Design review of an antibody Fv against an ArnR1-like protein

The target is an archaeal ArnR1-like winged helix-turn-helix domain-containing protein.

Target sequence: MDREELEGFILSNPKRRQIVNALEEEGTSSLSRIAKKKRIPEKFAKELMSELVDKGVVDKDGEKYSLSDVGEKIVADSHRFESG

Starting Fv, with VH and VL each numbered sequentially: VH: EVKLHQSGAELVNPGASVKISCKAPGYTFTSNDVEWVKQRPGHGLEWIGEIIEVAGYTNYNEKFKDKATFTADTSSNTAYMQLSSLTSDDSAVYYCAKNNYAYWGQGTTVTVSS VL: DIELTQSPSSMYASLGERVTITCKASQDIKIFLNWFQQKPGKSPKTLIYHAKKLADGVPSRFSGSGSGQDYSLIISSLEFEDMGIYYCLQYQQDTFTFGGGTKLELK

Predicted structure:
């Protein structure tokens, strides 16, 4: 999946945006902390996070999640578009 | 151009249910979110809700939460919307869309007899 | 829910004219707005996504502008095939909403 397609995947759904923005704010976090912070049922948060990991937006290390380099860049660029 | 294929027109009695299908081509989309949209003549477009097929996550417009039910069969690339307890207000064309509305179905006309 | 108010609700314009259709949101929706065109008897077609990005296969005479609460769809030089109804949609929040539509007719 190229960068523009991945950006569209993230930006097209509010729940995916909520998860990636929470990781941007916290750096590294757990699934349960993200689910609680964004008020998403943990089962659904797990599936959404798994999709983000599979597409390379999020890195998983044990029970901790963080944005990948690609994920960080996409989120930072989306903030610039919003400010323009 | 990629098109989604929806099931055919329905003529039904009040109080009945219908199930509309939305089949995607057999290739990978950027997103598996399926959006459902209602259009009554003269009333424009209304968002019914969405399903994120992989996660089974459903998100309904409050107006339609007791009217519509979304399901999906990922093995056949088909999403479904069931409309229940049909009334004349449910007579409309219903659309599905994928990938942030990049792809639309052809629409399914539902006519509820009066 | 976020309300989208489109203006005008209908209009007439001549071939070659620059047309501007507006969509005003009841709160900040950032870049999360799409524009659609619908011709009689057809499915909607996405023209603009993420407020300003031109969808594949859409003529370059179409553009989107705006941010915050105020957005515009611009047709730089109206063509005969541009007749139809135009809608905006916001996907900033979990509940998506459409604008009421703008019917564009040729003089």
């Amino acid at each position: 999946m190229d960068r523009e397609e991945l950006e569209g995947f993230i930006l097209s759904n509010p729940k995916r945006r909520q998860i990636v923005n929470a990781l941007e704010e916290e750096g590294t976090s757990s699934l349960s902390r993200i689910a609680k912070k964004k008020r998403i049922p943990e089962k659904f948060a797990k599936e959404l996070m798994s999709e983000l990991v599979d597409k390379g937006v999020v890195d998983k290390d044990g029970e901790k999640y963080s944005l990948s380099d690609v994920g960080e860049k996409i989120v930072a660029d989306s903030h610039r578009f919003e400010s323009g | 151009e990629v098109k989604l294929h929806q099931s055919g027109a329905e003529l039904v009695n009040p109080g009945a249910s219908v199930k509309i299908s939305c089949k995607a081509p057999g290739y990978t989309f950027t997103s598996n979110d399926v959006e459902w949209v209602k259009q009554r003549p003269g009333h424009g477009l209304e968002w019914i809700g969405e399903i994120i097929e992989v996660a089974g996550y459903t998100n309904y417009n409050e107006k339609f939460k007791d009217k519509a039910t979304f399901t999906a069969d990922t093995s056949s690339n088909t999403a479904y919307m069931q409309l229940s307890s049909l009334t004349s207000d449910d007579s409309a064309v219903y659309y599905c869309a994928k990938n942030n509305y990049a792809y639309w179905g052809q629409g399914t006309t539902v006519t509820v007899s009066s | 829910d976020i309300e989208l108010t489109q203006s005008p609700s209908s209009m007439y314009a001549s071939l070659g004219e620059r047309v501007t259709i507006t969509c005003k949101a009841s709160q900040d929706i950032k870049i999360f707005l799409n524009w659609f065109q619908q011709k009689p008897g057809k499915s909607p077609k996405t023209l603009i996504y993420h407020a300003k990005k031109l969808a594949d296969g859409v003529p370059s005479r179409f553009s989107g502008s705006g941010s915050g609460q105020d957005y515009s769809l611009i047709i730089s030089s109206l063509e005969f095939e541009d007749m139809g109804i135009y809608y905006c949609l916001q996907y900033q929040q979990d509940t998506f909403t459409f604008g009421g539509g703008t019917k564009l007719e040729l003089k």

Every structure and effect described here is a model's prediction, and no binding was measured.

The first step makes VL Q92E and Q93Y. VL Q92 has a backbone hydrogen bond with target R17, while VL Q93 only grazes target P14 and R17. The pair is predicted to strengthen binding and becomes the baseline. The glutamate keeps the hydrogen bond and adds a salt bridge to R17, and the tyrosine just brushes P14. Elsewhere, VL K52 gains a hydrogen bond to the backbone of target G84. The new charge pairing may contribute, though neither replacement is tested alone.

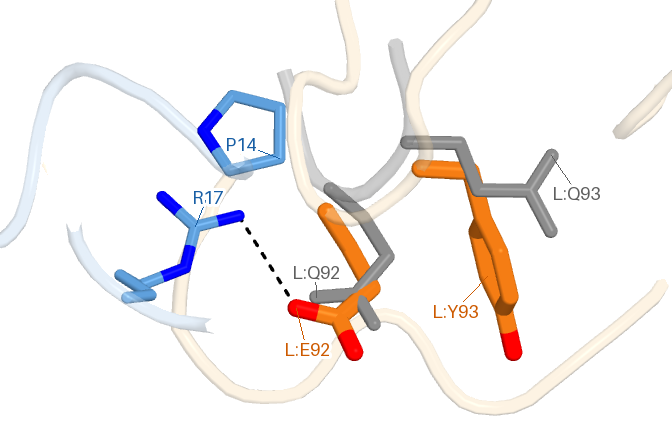
VL Q92E and Q93Y by target P14 and R17, with old side chains gray, new ones orange and target residues blue. In every panel, a dashed line is a polar contact in that particular model; the description keeps to bonds found in a majority of the models.

The next step combines VH G56N, at a glycine with no steady target contact, and VL E92Q, which removes the charge facing target R17. By the model, this variant is far less likely to bind. It has no reliable pose. The starting design formed an interface with glutamine at VL 92, so suspicion falls partly on losing the flexible glycine.

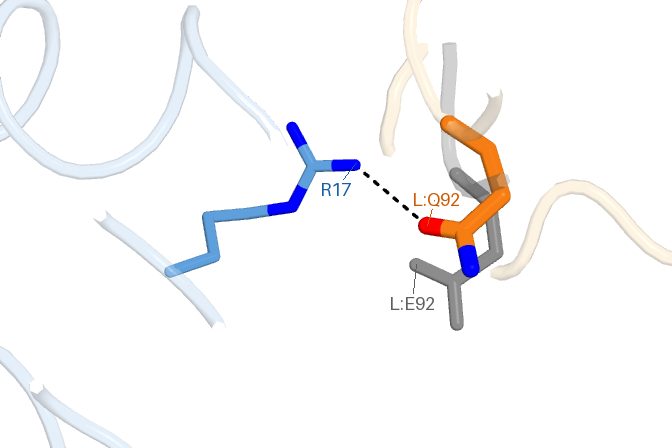
VL E92Q beside target R17.

VH D33E and N100L follow. The aspartate hydrogen-bonds to target N13 and forms a salt bridge with R16, and the asparagine rests against target S12. Binding is predicted to weaken sharply. Both new residues keep those contacts, while VL Y91 loses its packing against S12 and VH N32 gains a hydrogen bond to target E51. The replacements may fit this spot poorly, but the contacts do not explain so large a loss.

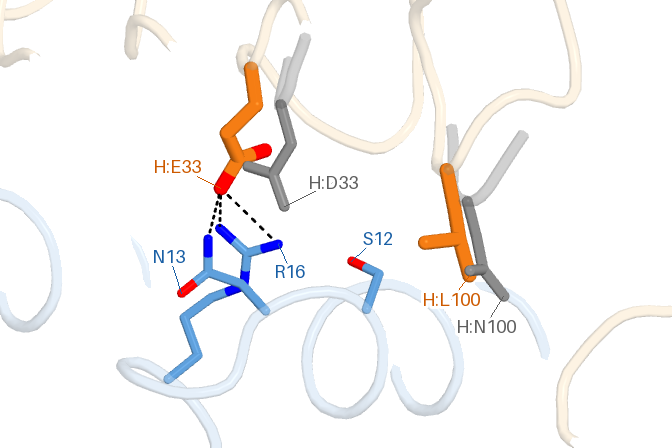
VH D33E and N100L with target S12, N13 and R16.

VH F29V alters a residue without lasting target contact, and VH A55E one that lies against target E47. Together they are predicted to diminish binding greatly, and the model cannot place the Fv with confidence. A glutamate could be repelled by E47, and shrinking the phenylalanine could unsettle its loop.

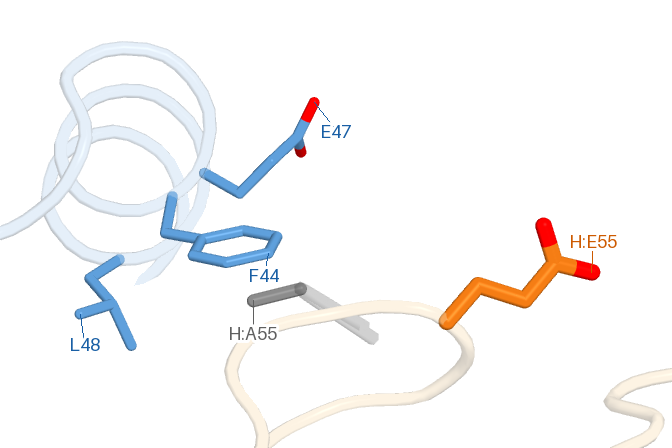
VH A55E overlaid on the earlier pose, near target F44, E47 and L48.

Next come VH S31N and VL K52T. The serine skims target F9, S12 and R16, and the lysine hydrogen-bonds to the backbone of target G84. The variant is less likely to bind, by the model. The asparagine gains a hydrogen bond to S12, but the shorter threonine holds no steady contact, which may make this a poor trade.

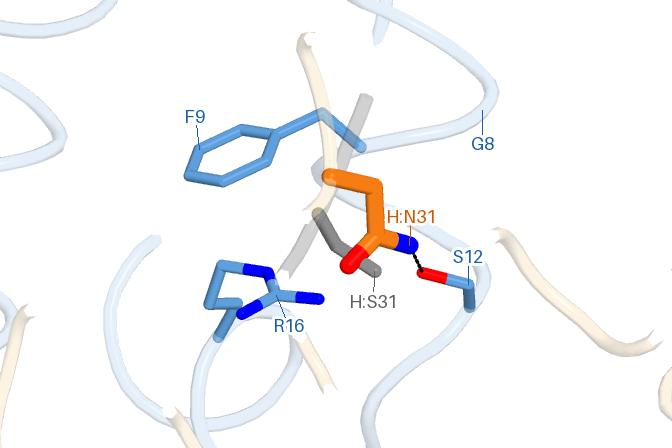
VH S31N among target G8, F9, S12 and R16.

Another step pairs VH N99D, at a position with no regular target partner, with VL F96R, where phenylalanine sits against target P14. This is predicted to boost binding, and both replacements enter the baseline. The arginine still lies against P14, presumably through the hydrocarbon part of its side chain, and the aspartate finds no steady partner. These contacts leave the gain unexplained.

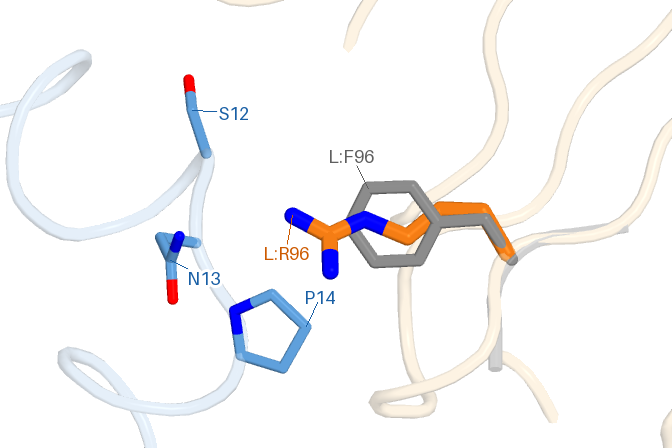
VL F96R with target S12, N13 and P14.

VL K30N and D94S remove two charges. The lysine leans on target E82, while the aspartate lies against target K15, forms a salt bridge with it and hydrogen-bonds to Q18. The model rates the variant much less likely to bind and gives no dependable pose. Serine cannot supply the salt bridge, a likely part of the cost.

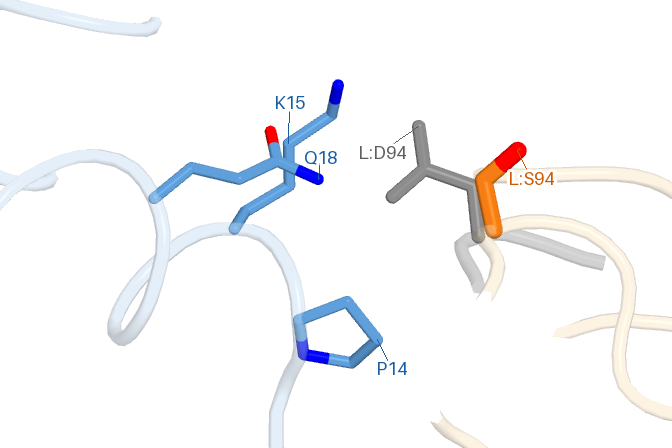
VL D94S overlaid on the earlier pose, near target P14, K15 and Q18.

VL E92H and R96Q replace the glutamate paired with target R17 and the arginine against target P14. Predicted binding weakens greatly, with no trustworthy placement. Losing either charge could matter, as could a change in the loop that carries both.

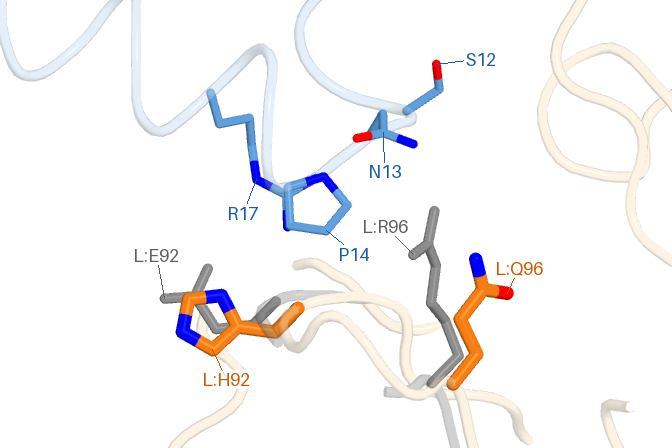
VL E92H and R96Q with target S12, N13, P14 and R17.

In VL F32Q and K53W, the outgoing phenylalanine touches target L11 and R17, and the lysine forms a salt bridge with target E7 and rests on F81. The pair is predicted to diminish binding severely. The pose is uncertain, but glutamine offers less hydrophobic surface, and tryptophan swaps a complementary charge for bulk.

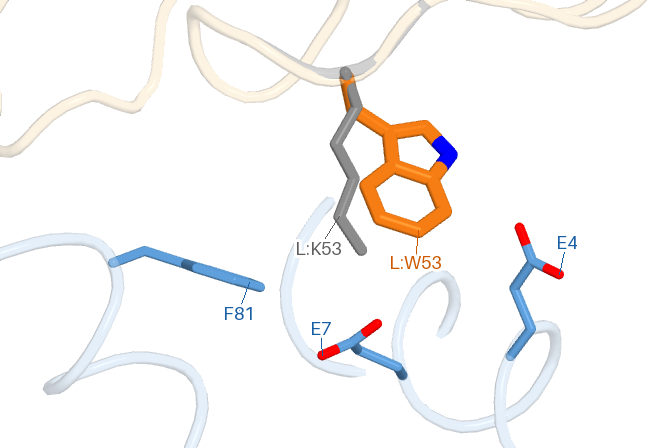
VL K53W overlaid on the earlier pose, near target E4, E7 and F81.

VH N100I comes with VL K52Y. The asparagine contacts target S12, and the lysine by now scarcely reaches target G84. This design is far less likely to bind, by the model, which settles on no clear pose. A branched hydrophobic residue may suit the small polar S12 poorly, though the tyrosine could share the blame.

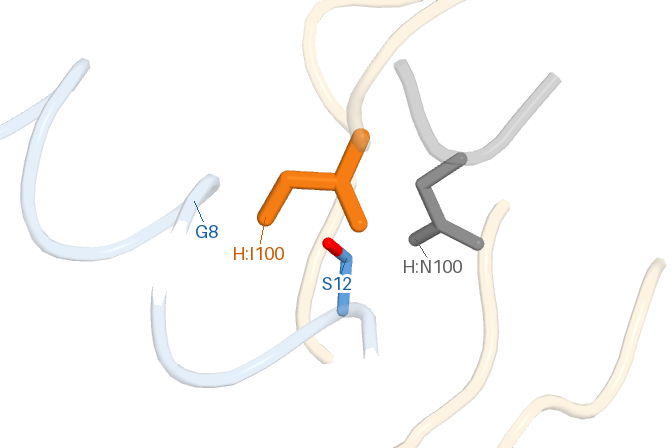
VH N100I beside target G8 and S12.

VL I31T and F32Y change neighbours: the isoleucine lies against target F81 and E82, and the phenylalanine against target L11 and R17. They are predicted to strengthen binding and are carried forward. Threonine keeps both contacts, while tyrosine meets R17 and E82 and hydrogen-bonds to the latter. VL H50 moves from target L11 to F81. More polar side chains plausibly suit the charged surface around E82.

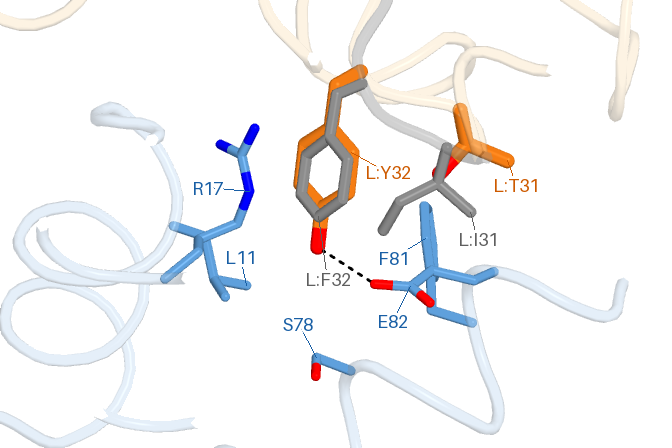
VL I31T and F32Y with target L11, R17, S78, F81 and E82.

VH N100I returns, now with VL R96L, replacing the residues that touch target S12 and P14 respectively. Binding is predicted to diminish steeply, and no convincing pose emerges. Every variant with leucine or isoleucine at VH 100 has fared badly, which suggests a preference for the polar asparagine, although each carries a second change.

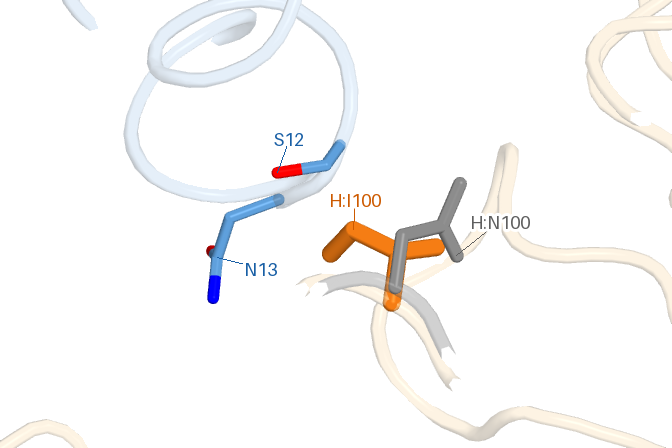
VH N100I overlaid on the earlier pose, near target S12 and N13.

VH S31D and V54K add charges where serine now rests on target F9 and valine grazes target E51. They are predicted to weaken binding substantially. The aspartate forms a salt bridge with target K55, but the lysine hardly reaches E51. VH D33 loses its hydrogen bond to target N13, VL D94 its bond to target Q18, and VL R96 its contact with target P14. VH D33 and D99 also approach like charges at target E51 and E5 respectively. These costs probably outweigh the new bridge.

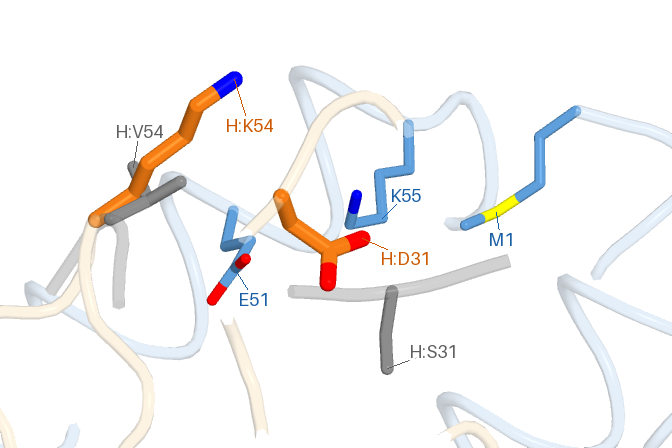
VH S31D and V54K near target M1, E51 and K55, with the old binder overlaid on the new pose.

VL Y32L and Y93A remove two rings. The first meets target R17 and E82, hydrogen-bonding to E82, and the second only brushes target P14. Predicted binding is about unchanged, so the baseline stays. Leucine retains only the R17 contact, alanine skims P14 and R17, VL E92 loses its salt bridge, and VH T30 gains contact with target M1. Neither ring, nor that salt bridge, appears essential here.

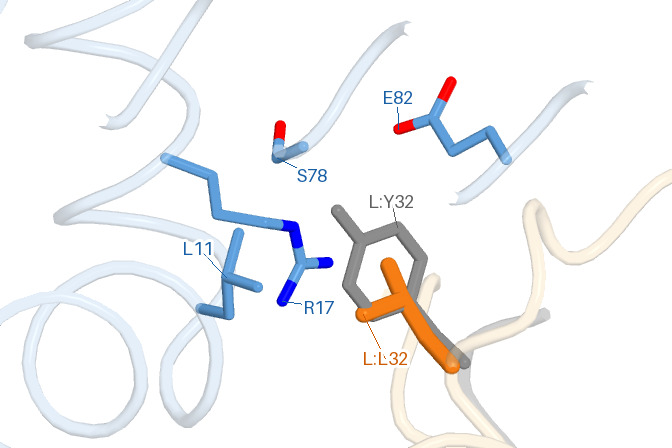
VL Y32L with target L11, R17, S78 and E82.

VH G56L and VL D94Q replace a glycine in faint contact with target F44 and the aspartate that engages target K15 and Q18. By the model, binding becomes far less likely, and the Fv's position is unresolved. Glutamine lacks the charge to pair with K15, and leucine may crowd or strain the glycine's loop.

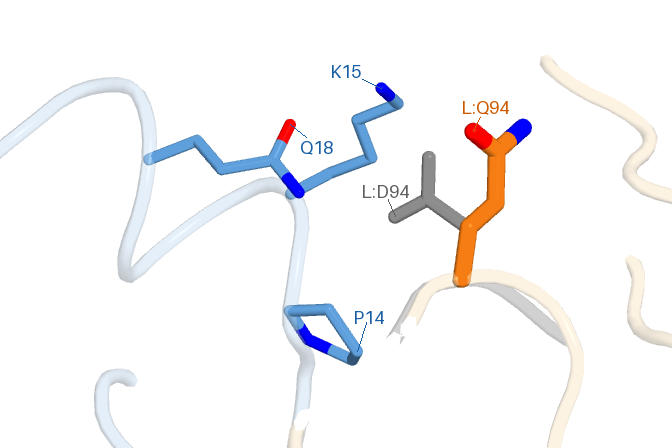
VL D94Q overlaid on the earlier pose, near target P14, K15 and Q18.

VH D33E is tried again, with VL T31L. The aspartate holds target N13 and R16, and the threonine contacts target F81 and E82. The combination is predicted to weaken binding heavily and yields no reliable pose. Both variants with this glutamate do poorly, hinting that length matters as well as charge.

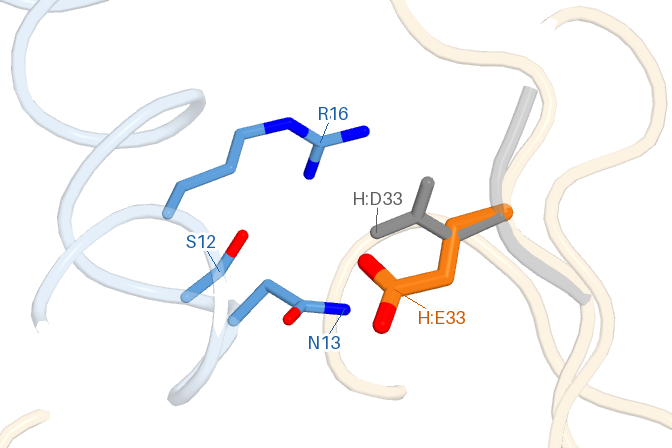
VH D33E overlaid on the earlier pose, near target S12, N13 and R16.

VH D33M and VL D94I put hydrophobic residues in place of the aspartates that engage target N13 and R16, and target K15 and Q18, respectively. Predicted binding is greatly diminished. No placement is secure, probably because neither replacement can form a salt bridge.

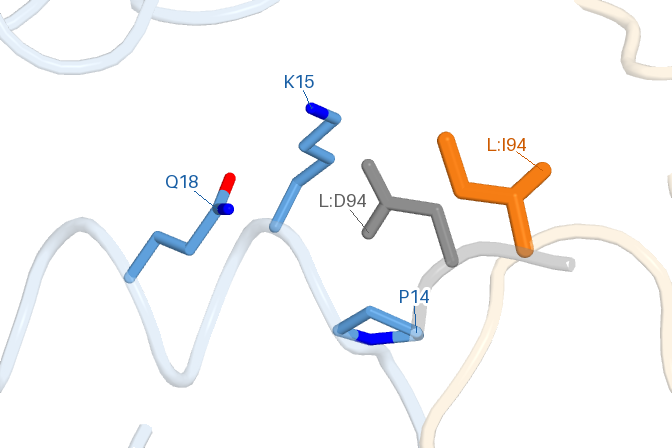
VL D94I beside target P14, K15 and Q18.

VH D33S and A55P change the partner of target N13 and R16 and the alanine against target E47. The result is much less likely to bind, by the model. The pose shifts: serine makes a backbone-to-backbone hydrogen bond with target S12, and proline meets target F44. VH F29 and S31 find new contacts, but VH E50 loses target N13 and VH N100 loses S12. The rearrangement apparently fails to make up for the lost salt bridge and hydrogen bonds.

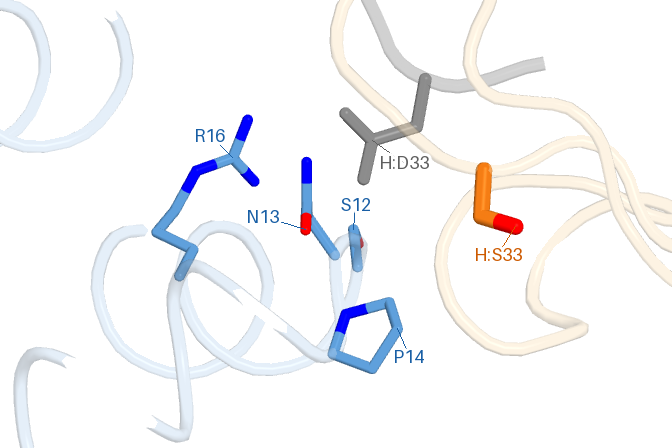
VH D33S with target S12, N13, P14 and R16.

The best design carries VH N99D and VL I31T, F32Y, Q92E, Q93Y and F96R. Its interface is confidently predicted, and by the model it is far more likely to bind than the start.

Final sequence: VH: EVKLHQSGAELVNPGASVKISCKAPGYTFTSNDVEWVKQRPGHGLEWIGEIIEVAGYTNYNEKFKDKATFTADTSSNTAYMQLSSLTSDDSAVYYCAKDNYAYWGQGTTVTVSS VL: DIELTQSPSSMYASLGERVTITCKASQDIKTYLNWFQQKPGKSPKTLIYHAKKLADGVPSRFSGSGSGQDYSLIISSLEFEDMGIYYCLQYEYDTRTFGGGTKLELK

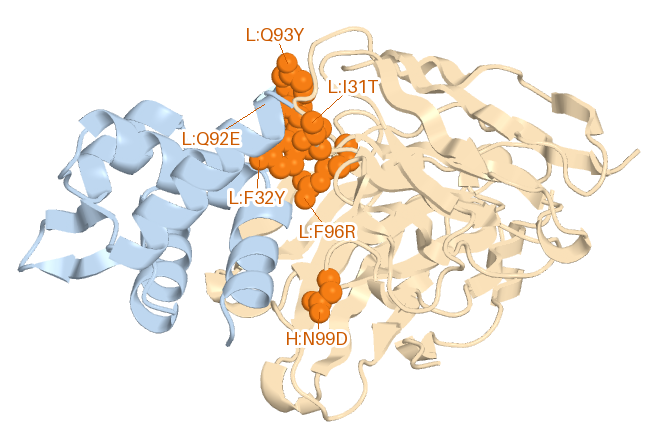
The final complex, with target pale blue, binder pale orange and side chains changed from the start as orange spheres.

The predictions favor a binder that meets the target's polar, basic stretch from S12 to Q18 with well-placed acids: aspartate at VH 33 for N13 and R16, aspartate at VL 94 for K15 and Q18, and glutamate at VL 92 for R17, although that last salt bridge seems dispensable. VH E50 and N100 and VL Y91 and R96 complete this centre. Beside it, VL 32 accepts tyrosine or leucine against target R17, VL T31, H50, K52 and K53 gather around target F81, and VH Y57 covers target K15 and F44.

The predictions argue against neutralizing either aspartate, lengthening VH 33, making VH 100 hydrophobic, enlarging VH 55 or 56, or adding acids near target E47 and E51. Because all replacements came in pairs, these preferences are inferences, firmest where different variants at one position agree.